# Reshaping a nanobody against a Paludibacterium protein

Our target is the phospholipid transport system transporter-binding protein from Paludibacterium.

Target sequence: MQIKLEGRLDMDRCGALARELAGGLKVGEALALDFSGAATSDSAALALILELRRTTQEKGASLTLRHLPRSLATLAALYGIETLIDPITESP

Starting nanobody, numbered sequentially rather than by an antibody scheme: EVQLVESGGGLVQAGESLRLSCAASGSTIRGKLAGWYRQPPGKQREGVAAITGRGKPNYAESVKGRFAISKANAKNTVYLQMNSLRPEDTAVYYCKVQIGVREYWGQGTQVTVSS

Co-folded model of the target and the binder:
């Protein structure tokens, strides 16, 4: 299942999306987040990624990040969490 | 080269049991997400069971209590024990192992459950 993220990703929207996707996860489901349409990336987007990473790991599903913005990758490195993000990030 | 080979499929009567095996080569399955999927005739492939890298099993609702997934890291093999089989369990069963962003699939094994 691929989810294209469109527009601004603020805390309210990312929180709602995290709950919706986690609640709909099926066993063995491959979830892909496509950031190509995202307008602004900040800590809310990282929180979304980390929550979905936790939930997919718990439920026997997988998470892949597509077209991850460099600004978000830089922010992940600043927070010291690149080791959690890099393994699930698709190469350009 | 990572390869997955399924075995243990066959024709059985409703209520009987089968055990599927998925032997991996080319990479260890230790610490990796692995799962079983099935494709019923004329339907899309669906997830049946998955086992996390830490060994936690998860099941589709339709198979809970009847199927058990396990992983033997020393044998580099994933198993699916299928008990109380029903005709609706008839499908080609596939093994998958997730390594990083890559998915590796077996060739599939046919399971047919007659009334």
């Amino acid at each position: 299942m691929q989810i294209k993220l469109e527009g601004r990703l603020d805390m309210d929207r990312c929180g709602a999306l995290a709950r919706e996707l986690a609640g709909g996860l099926k066993v063995g489901e491959a979830l892909a987040l496509d950031f190509s349409g995202a307008a602004t990336s900040d800590s809310a987007a990282l929180a979304l990624i980390l929550e979905l990473r936790r939930t997919t790991q718990e439920k026997g599903a997988s998470l892949t990040l597509r077209h991850l913005p460099r600004s978000l990758a830089t922010l992940a490195a600043l927070y010291g969490i690149e080791t959690l993000i890099d393994p699930i990030t698709e190469s350009p | 080269e990572v390869q997955l080979v399924e075995s243990g499929g066959g024709l059985v009567q409703a209520g009987e049991s089968l055990r599927l095996s998925c032997a991996a080569s080319g990479s260890t399955i230790r610490g990796k997400l692995a799962g079983w999927y099935r494709q019923p005739p004329g339907k899309q492939r669906e997830g049946v069971a998955a086992i996390t890298g830490r060994g936690k099993p998860n099941y589709a609702e339709s198979v809970k209590g009847r199927f058990a997934i396990s992983k033997a890291n020393a044998k580099n093999t994933v198993y699916l024990q299928m008990n109380s089989l029903r005709p609706e369990d008839t499908a080609v069963y596939y093994c998958k192992v997730q390594i990083g962003v890559r998915e590796y699939w077996g060739q599939g094994t046919q399971v047919t459950v007659s009334s």

Every structure and binding effect here is a model's prediction, and none has been measured.

## 1. Position 101

We begin by changing the binder's valine 101 to phenylalanine. This CDR3 valine rests against the target's Thr64 and Ile88. Predicted affinity falls sharply, and no reliable pose emerges. Perhaps a purely hydrophobic ring suits this partly polar patch poorly. The parent sequence, our best so far, stays unchanged.

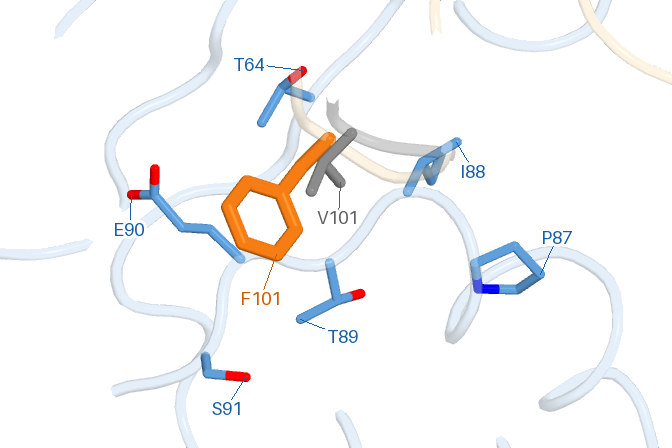
Valine 101 (gray) to phenylalanine (orange), with target Thr64, Ile88 and their neighbors in blue. Here and below, any dashes link polar atoms that lie close in one sampled model; only those that persist from model to model count as bonds in the text.

## 2. Positions 50, 58 and 101

Next come alanine 50 to arginine, asparagine 58 to glutamine and valine 101 to isoleucine. In CDR2, the alanine meets target Gly60, and the asparagine target Val27 and Lys59. The modelled interaction gets much weaker, with no trustworthy pose. Arginine may crowd a tight spot, but we cannot separate the three effects.

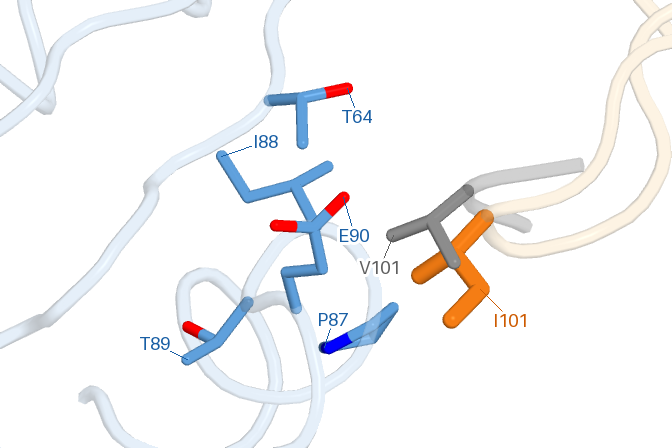
Valine 101 to isoleucine, overlaid on the parent's pose near target Thr64 and Ile88.

## 3. Position 32

In CDR1 we take lysine 32 to arginine, at a site with no lasting target contact. Predicted affinity holds about level. Arginine finds no steady partner either, which probably explains the indifference.

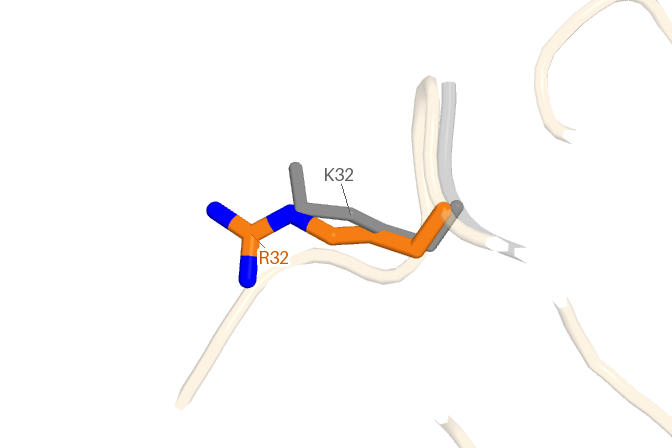
Lysine 32 to arginine, with no target residue close enough to draw.

## 4. Positions 52, 53 and 101

This variant combines threonine 52 to serine, glycine 53 to proline and valine 101 to threonine. In CDR2, Thr52 grazes target Gln57 and Gly60, while Gly53 has no stable partner.

The combination is predicted to impair binding. Binder Ser52 only skims target Gln57, and Thr101 keeps valine's contacts. Elsewhere, binder Lys56 loses its hydrogen bond to the backbone of target Glu58, which may contribute.

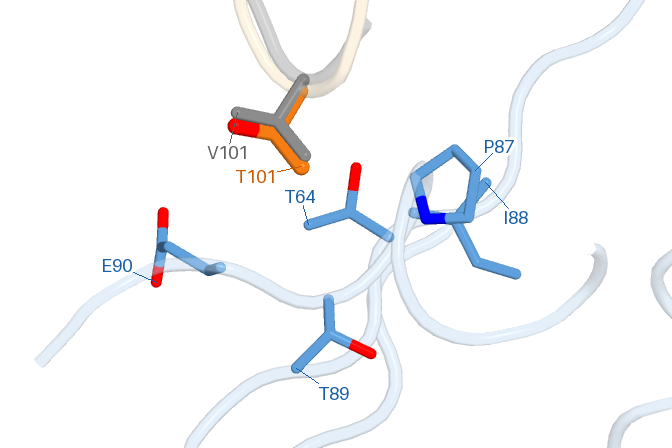
Valine 101 to threonine, beside target Thr64 and Ile88.

## 5. Position 59

Now consider tyrosine 59 to histidine, where CDR2 just brushes target Val27. Modelled binding is essentially unchanged. Histidine makes the same glancing contact, suggesting that neither ring contributes much.

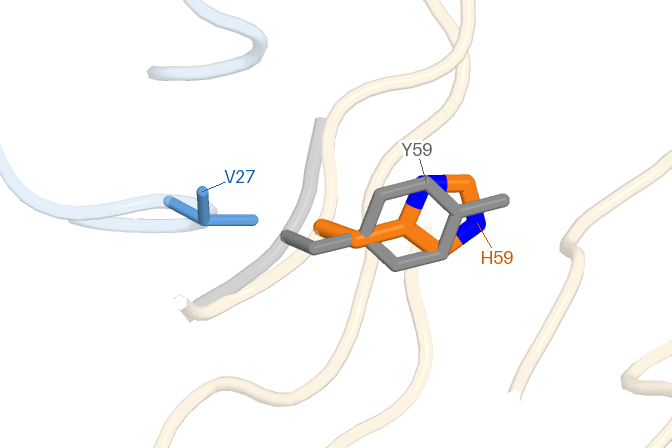
Tyrosine 59 to histidine, beside target Val27.

## 6. Positions 52, 53 and 101

Here we change threonine 52 to asparagine, glycine 53 to proline and valine 101 to tyrosine. Of the old residues, only valine makes substantial contact, with target Thr64 and Ile88. Predicted affinity rises, and this becomes the parent sequence.

Binder Asn52 lies against target Gln57 and hydrogen-bonds to its backbone, while Pro53 touches it lightly. Binder Tyr101 keeps valine's contacts, extends over target Thr89 and Glu90, and hydrogen-bonds to Ser91. Its backbone also bonds to that of target Pro87. Meanwhile, binder Lys56 trades its backbone bond with target Glu58 for a salt bridge.

A broad ring with a polar tip plausibly suits this target loop, although the gain belongs to the three replacements together.

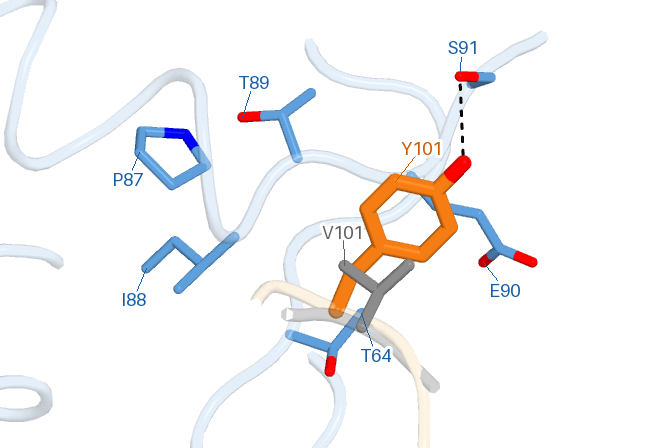
Valine 101 to tyrosine, with target Thr64 and Pro87 through Ser91.

## 7. Positions 33, 59 and 103

We move to leucine 33 to isoleucine, tyrosine 59 to aspartate and glutamate 103 to arginine. The CDR1 leucine covers target Gly60, Ala61 and Ser62. The tyrosine skims target Val27, and the CDR3 glutamate skims target Ala30 and Ser62.

This variant is expected to be a far weaker binder, and its placement is uncertain. Altered branching at 33 or the new charges could be responsible.

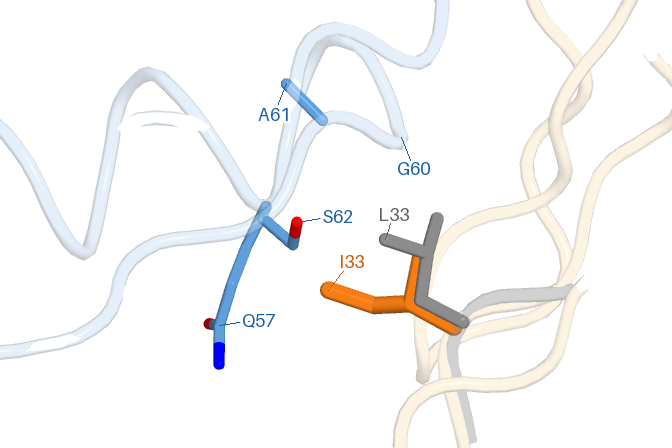
Leucine 33 to isoleucine, with target Gln57, Gly60, Ala61 and Ser62.

## 8. Position 101

What about tyrosine 101 to threonine alone? The tyrosine engages target Thr64 and the stretch from Pro87 to Ser91. The modelled interaction gets weaker. Threonine nestles against the same residues, but the hydrogen bonds to target Pro87 and Ser91 disappear, so those bonds probably supply part of tyrosine's value.

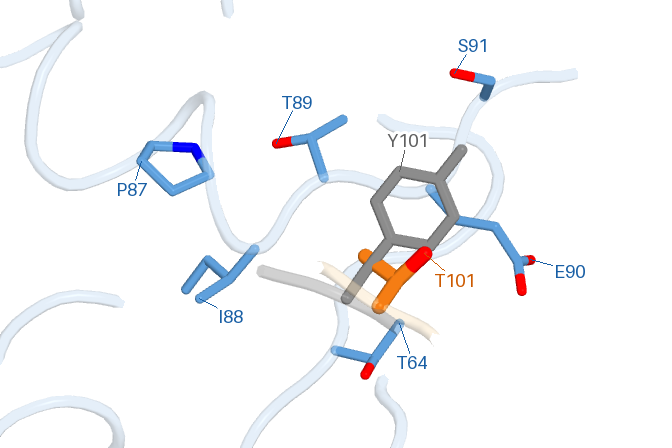
Tyrosine 101 to threonine, with target Thr64 and Pro87 through Ser91.

## 9. Position 98

Staying in CDR3, we take glutamine 98 to aspartate. The glutamine leans on target Ser62 and hydrogen-bonds to it. Predicted affinity falls steeply. Aspartate keeps a hydrogen bond but loses the packing, and binder Tyr101 loses its bond to target Ser91. A shorter, charged side chain seems a poor fit against this strand.

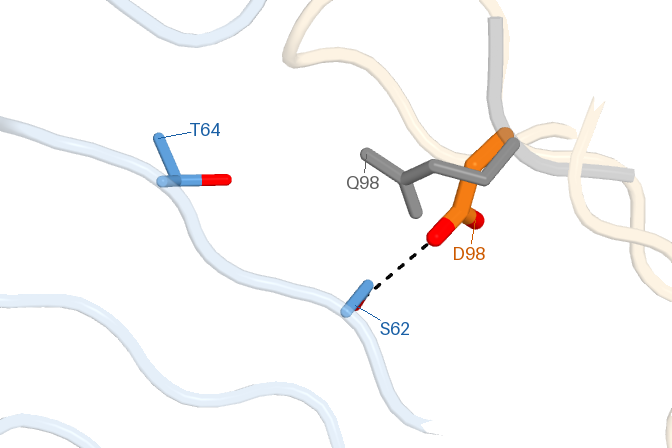
Glutamine 98 to aspartate, beside target Ser62 and Thr64.

## 10. Positions 50, 96 and 101

Our next replacements are alanine 50 to methionine, lysine 96 to leucine and tyrosine 101 to glutamine. The alanine sits on target Gly60, the CDR3 lysine grazes target Gly28, Ala30 and Ser62, and the tyrosine holds the target's Ile88 loop.

Together they are predicted to impair binding severely, leaving no dependable pose. Extra bulk, lost charge and the missing ring are all candidate causes.

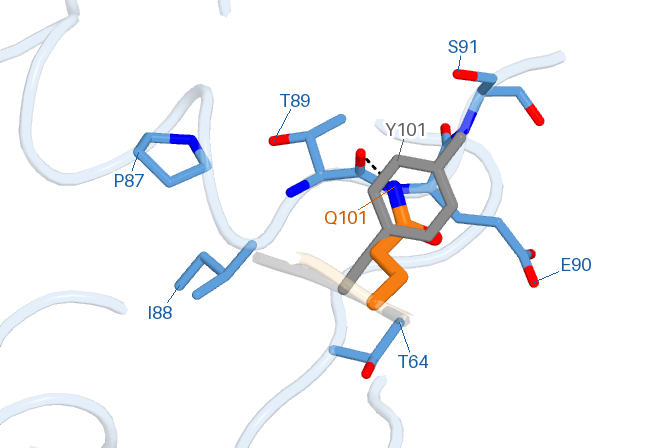
Tyrosine 101 to glutamine, with target Thr64 and Pro87 through Ser91.

## 11. Positions 58, 100 and 101

Now we combine asparagine 58 to aspartate, glycine 100 to asparagine and tyrosine 101 to phenylalanine. The old asparagine meets target Val27 and Lys59, the glycine brushes target Pro87 and Ile88, and the tyrosine bonds to target Ser91.

The modelled interaction gets far weaker, and the contacts cannot be read reliably. Losing tyrosine's hydroxyl may matter, as may losing glycine's flexibility or adding an acid near target Glu58.

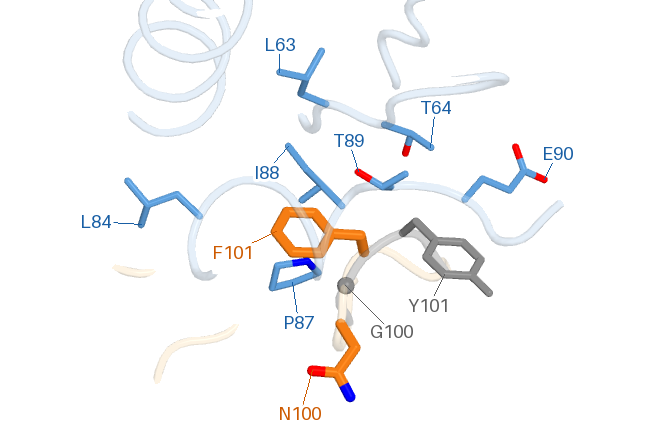
Tyrosine 101 to phenylalanine and glycine 100 to asparagine, overlaid on the parent's pose near target Thr64, Pro87 and Ile88.

## 12. Positions 56, 101 and 103

Take lysine 56 to tyrosine, tyrosine 101 to histidine and glutamate 103 to tyrosine. The lysine pairs with target Glu58, the old tyrosine spans the target's Ile88 loop, and the glutamate lightly meets target Ala30 and Ser62.

Predicted affinity falls a long way, with no convincing pose. The salt bridge can no longer form and histidine has less reach, though neither explanation is tested alone.

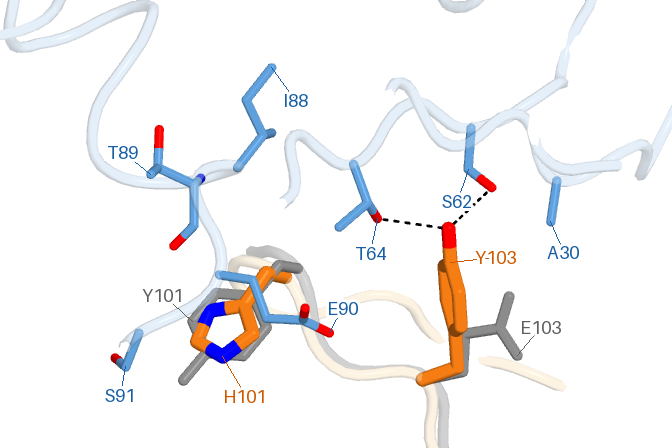
Tyrosine 101 to histidine and glutamate 103 to tyrosine, near target Ala30, Ser62, Thr64 and Ile88.

## 13. Position 101

Suppose we change tyrosine 101 to glycine, where the ring lies along target Thr64 and Ile88 through Glu90. We get what is expected to be a much weaker binder.

Glycine retains only the backbone bond to target Pro87. Binder Leu33 slips off target Gly60 and Ala61, and binder Gln98 loses its packing against target Ser62. New contacts from binder Lys56, Asn58 and Gln98 do not compensate. The ring may therefore help seat the whole nanobody.

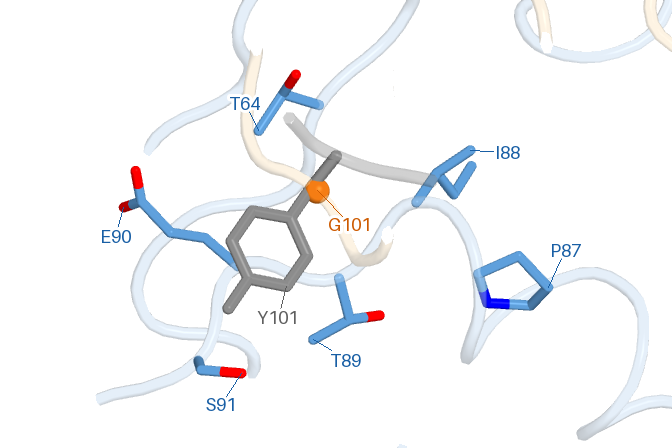
Tyrosine 101 to glycine, with target Thr64 and Pro87 through Ser91.

## 14. Positions 33, 100 and 101

This variant carries leucine 33 to tyrosine, glycine 100 to phenylalanine and tyrosine 101 to asparagine. The leucine covers target Gly60 through Ser62, and the other two face the target's Ile88 loop.

It is predicted to impair binding greatly, and no clear pose emerges. The two new rings may crowd the interface, while asparagine offers less surface at 101.

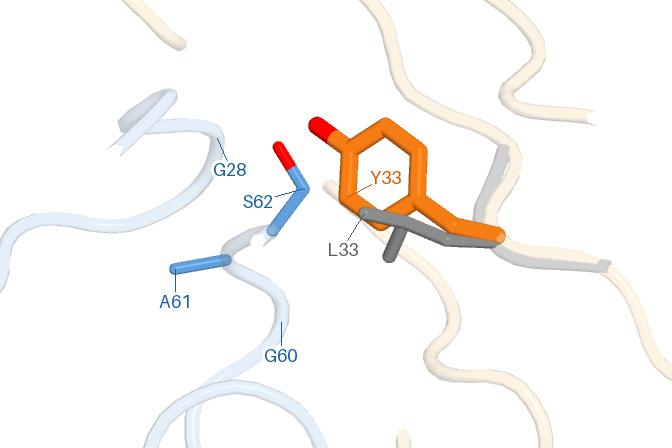
Leucine 33 to tyrosine, overlaid on the parent's pose near target Gly28, Gly60, Ala61 and Ser62.

## 15. Position 58

Back in CDR2, we change asparagine 58 to glycine, where the side chain rests on target Val27 and Lys59. Predicted affinity hardly moves. Only a faint contact with Val27 remains, so the original packing appears dispensable. The parent sequence keeps its asparagine.

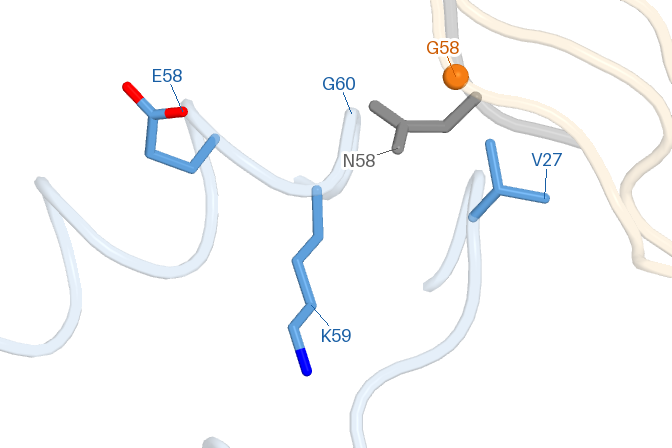
Asparagine 58 to glycine, with target Val27, Glu58, Lys59 and Gly60.

## 16. Position 34

In CDR1 we take alanine 34 to valine, at a site without steady target contact. The modelled interaction gets stronger, and valine joins the parent sequence. It has no steady contact either, so contacts do not explain the gain. It might firm up the fold beside binder Leu33.

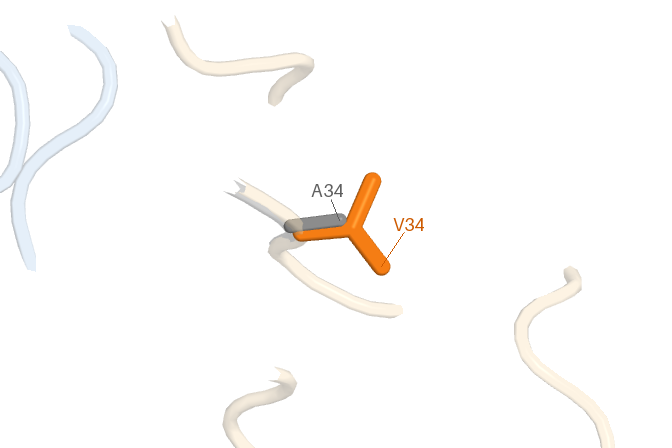
Alanine 34 to valine, with no target residue close enough to draw.

## 17. Positions 52, 53 and 96

Now come asparagine 52 to leucine, proline 53 to serine and lysine 96 to serine. In this parent, the first two press against target Gln57, and the lysine skims target Gly28 and Ser62.

Predicted affinity falls heavily, with no credible pose. Leucine's side chain cannot hydrogen-bond as asparagine's can, but any of the three replacements could be responsible.

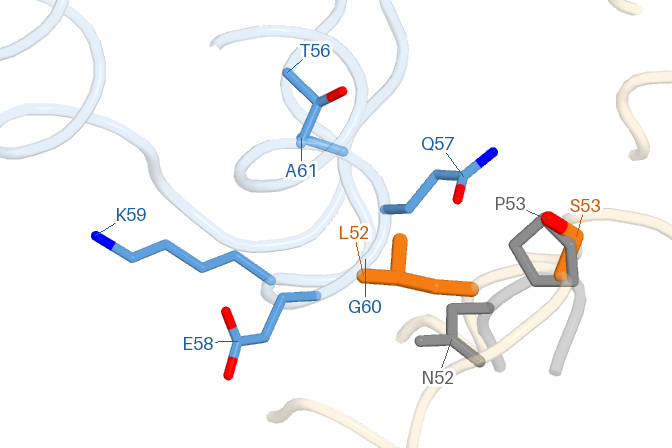
Asparagine 52 to leucine and proline 53 to serine, overlaid on the parent's pose near target Thr56 through Ala61.

## 18. Position 96

Consider lysine 96 to methionine alone. The lysine makes only light contact with target Gly28 and Ser62. The variant is expected to be a far weaker binder and cannot be placed reliably. Methionine is similar in size but uncharged, so the charged amine may matter, which also fits the variants carrying leucine or serine here. The sparse contacts do not tell us why.

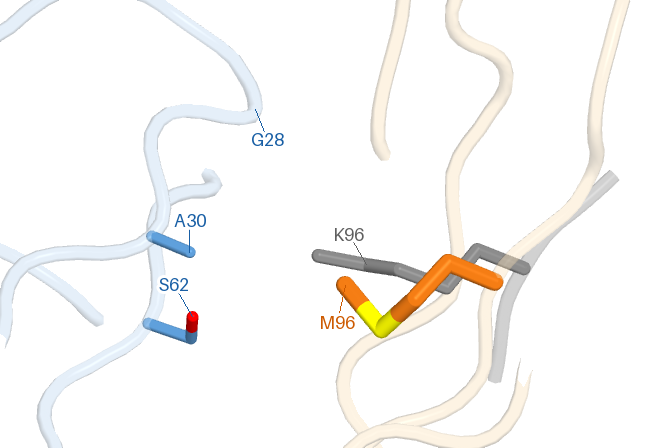
Lysine 96 to methionine, with target Gly28, Ala30 and Ser62.

## What this target wants

Our best design is variant 16, with alanine 34 to valine, threonine 52 to asparagine, glycine 53 to proline and valine 101 to tyrosine. It is predicted to bind far better than the start, with a confidently modelled interface.

Final sequence: EVQLVESGGGLVQAGESLRLSCAASGSTIRGKLVGWYRQPPGKQREGVAAINPRGKPNYAESVKGRFAISKANAKNTVYLQMNSLRPEDTAVYYCKVQIGYREYWGQGTQVTVSS

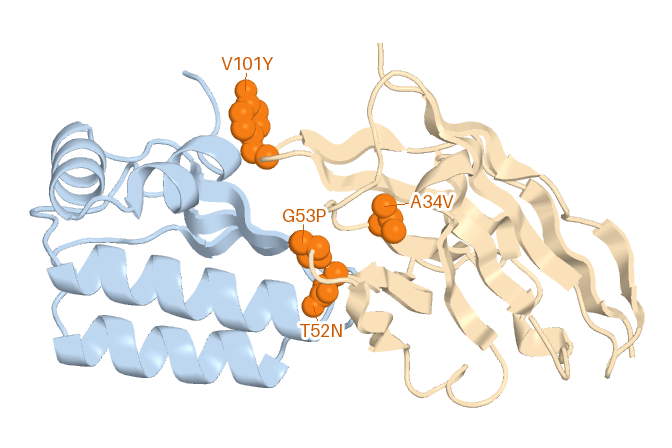
The final complex, with the target pale blue, the binder pale orange and side chains that differ from the start as orange spheres.

The predictions favor tyrosine at binder position 101, where it combines packing with hydrogen bonds along target Pro87 through Ser91. They also favor a neutral glutamine at 98 against target Ser62, lysine at 96 and valine at 34. The binder's polar Asn52 and rigid Pro53 engage target Gln57, though neither is tested alone.

The binder's hydrophobic Leu33 and small Ala50 cover the region around target Gly60, and its framework Tyr37 hydrogen-bonds to the backbone of target Gly28. Binder Asn58 ends up bonded to the backbone of target Glu58, although its position, like 32 and 59, tolerates the single replacement tried.

The predictions argue against phenylalanine, threonine or glycine at 101, aspartate at 98 and an uncharged residue at 96. More tentatively, because those changes come only in combinations, they discourage extra bulk at 33, 50 and 100.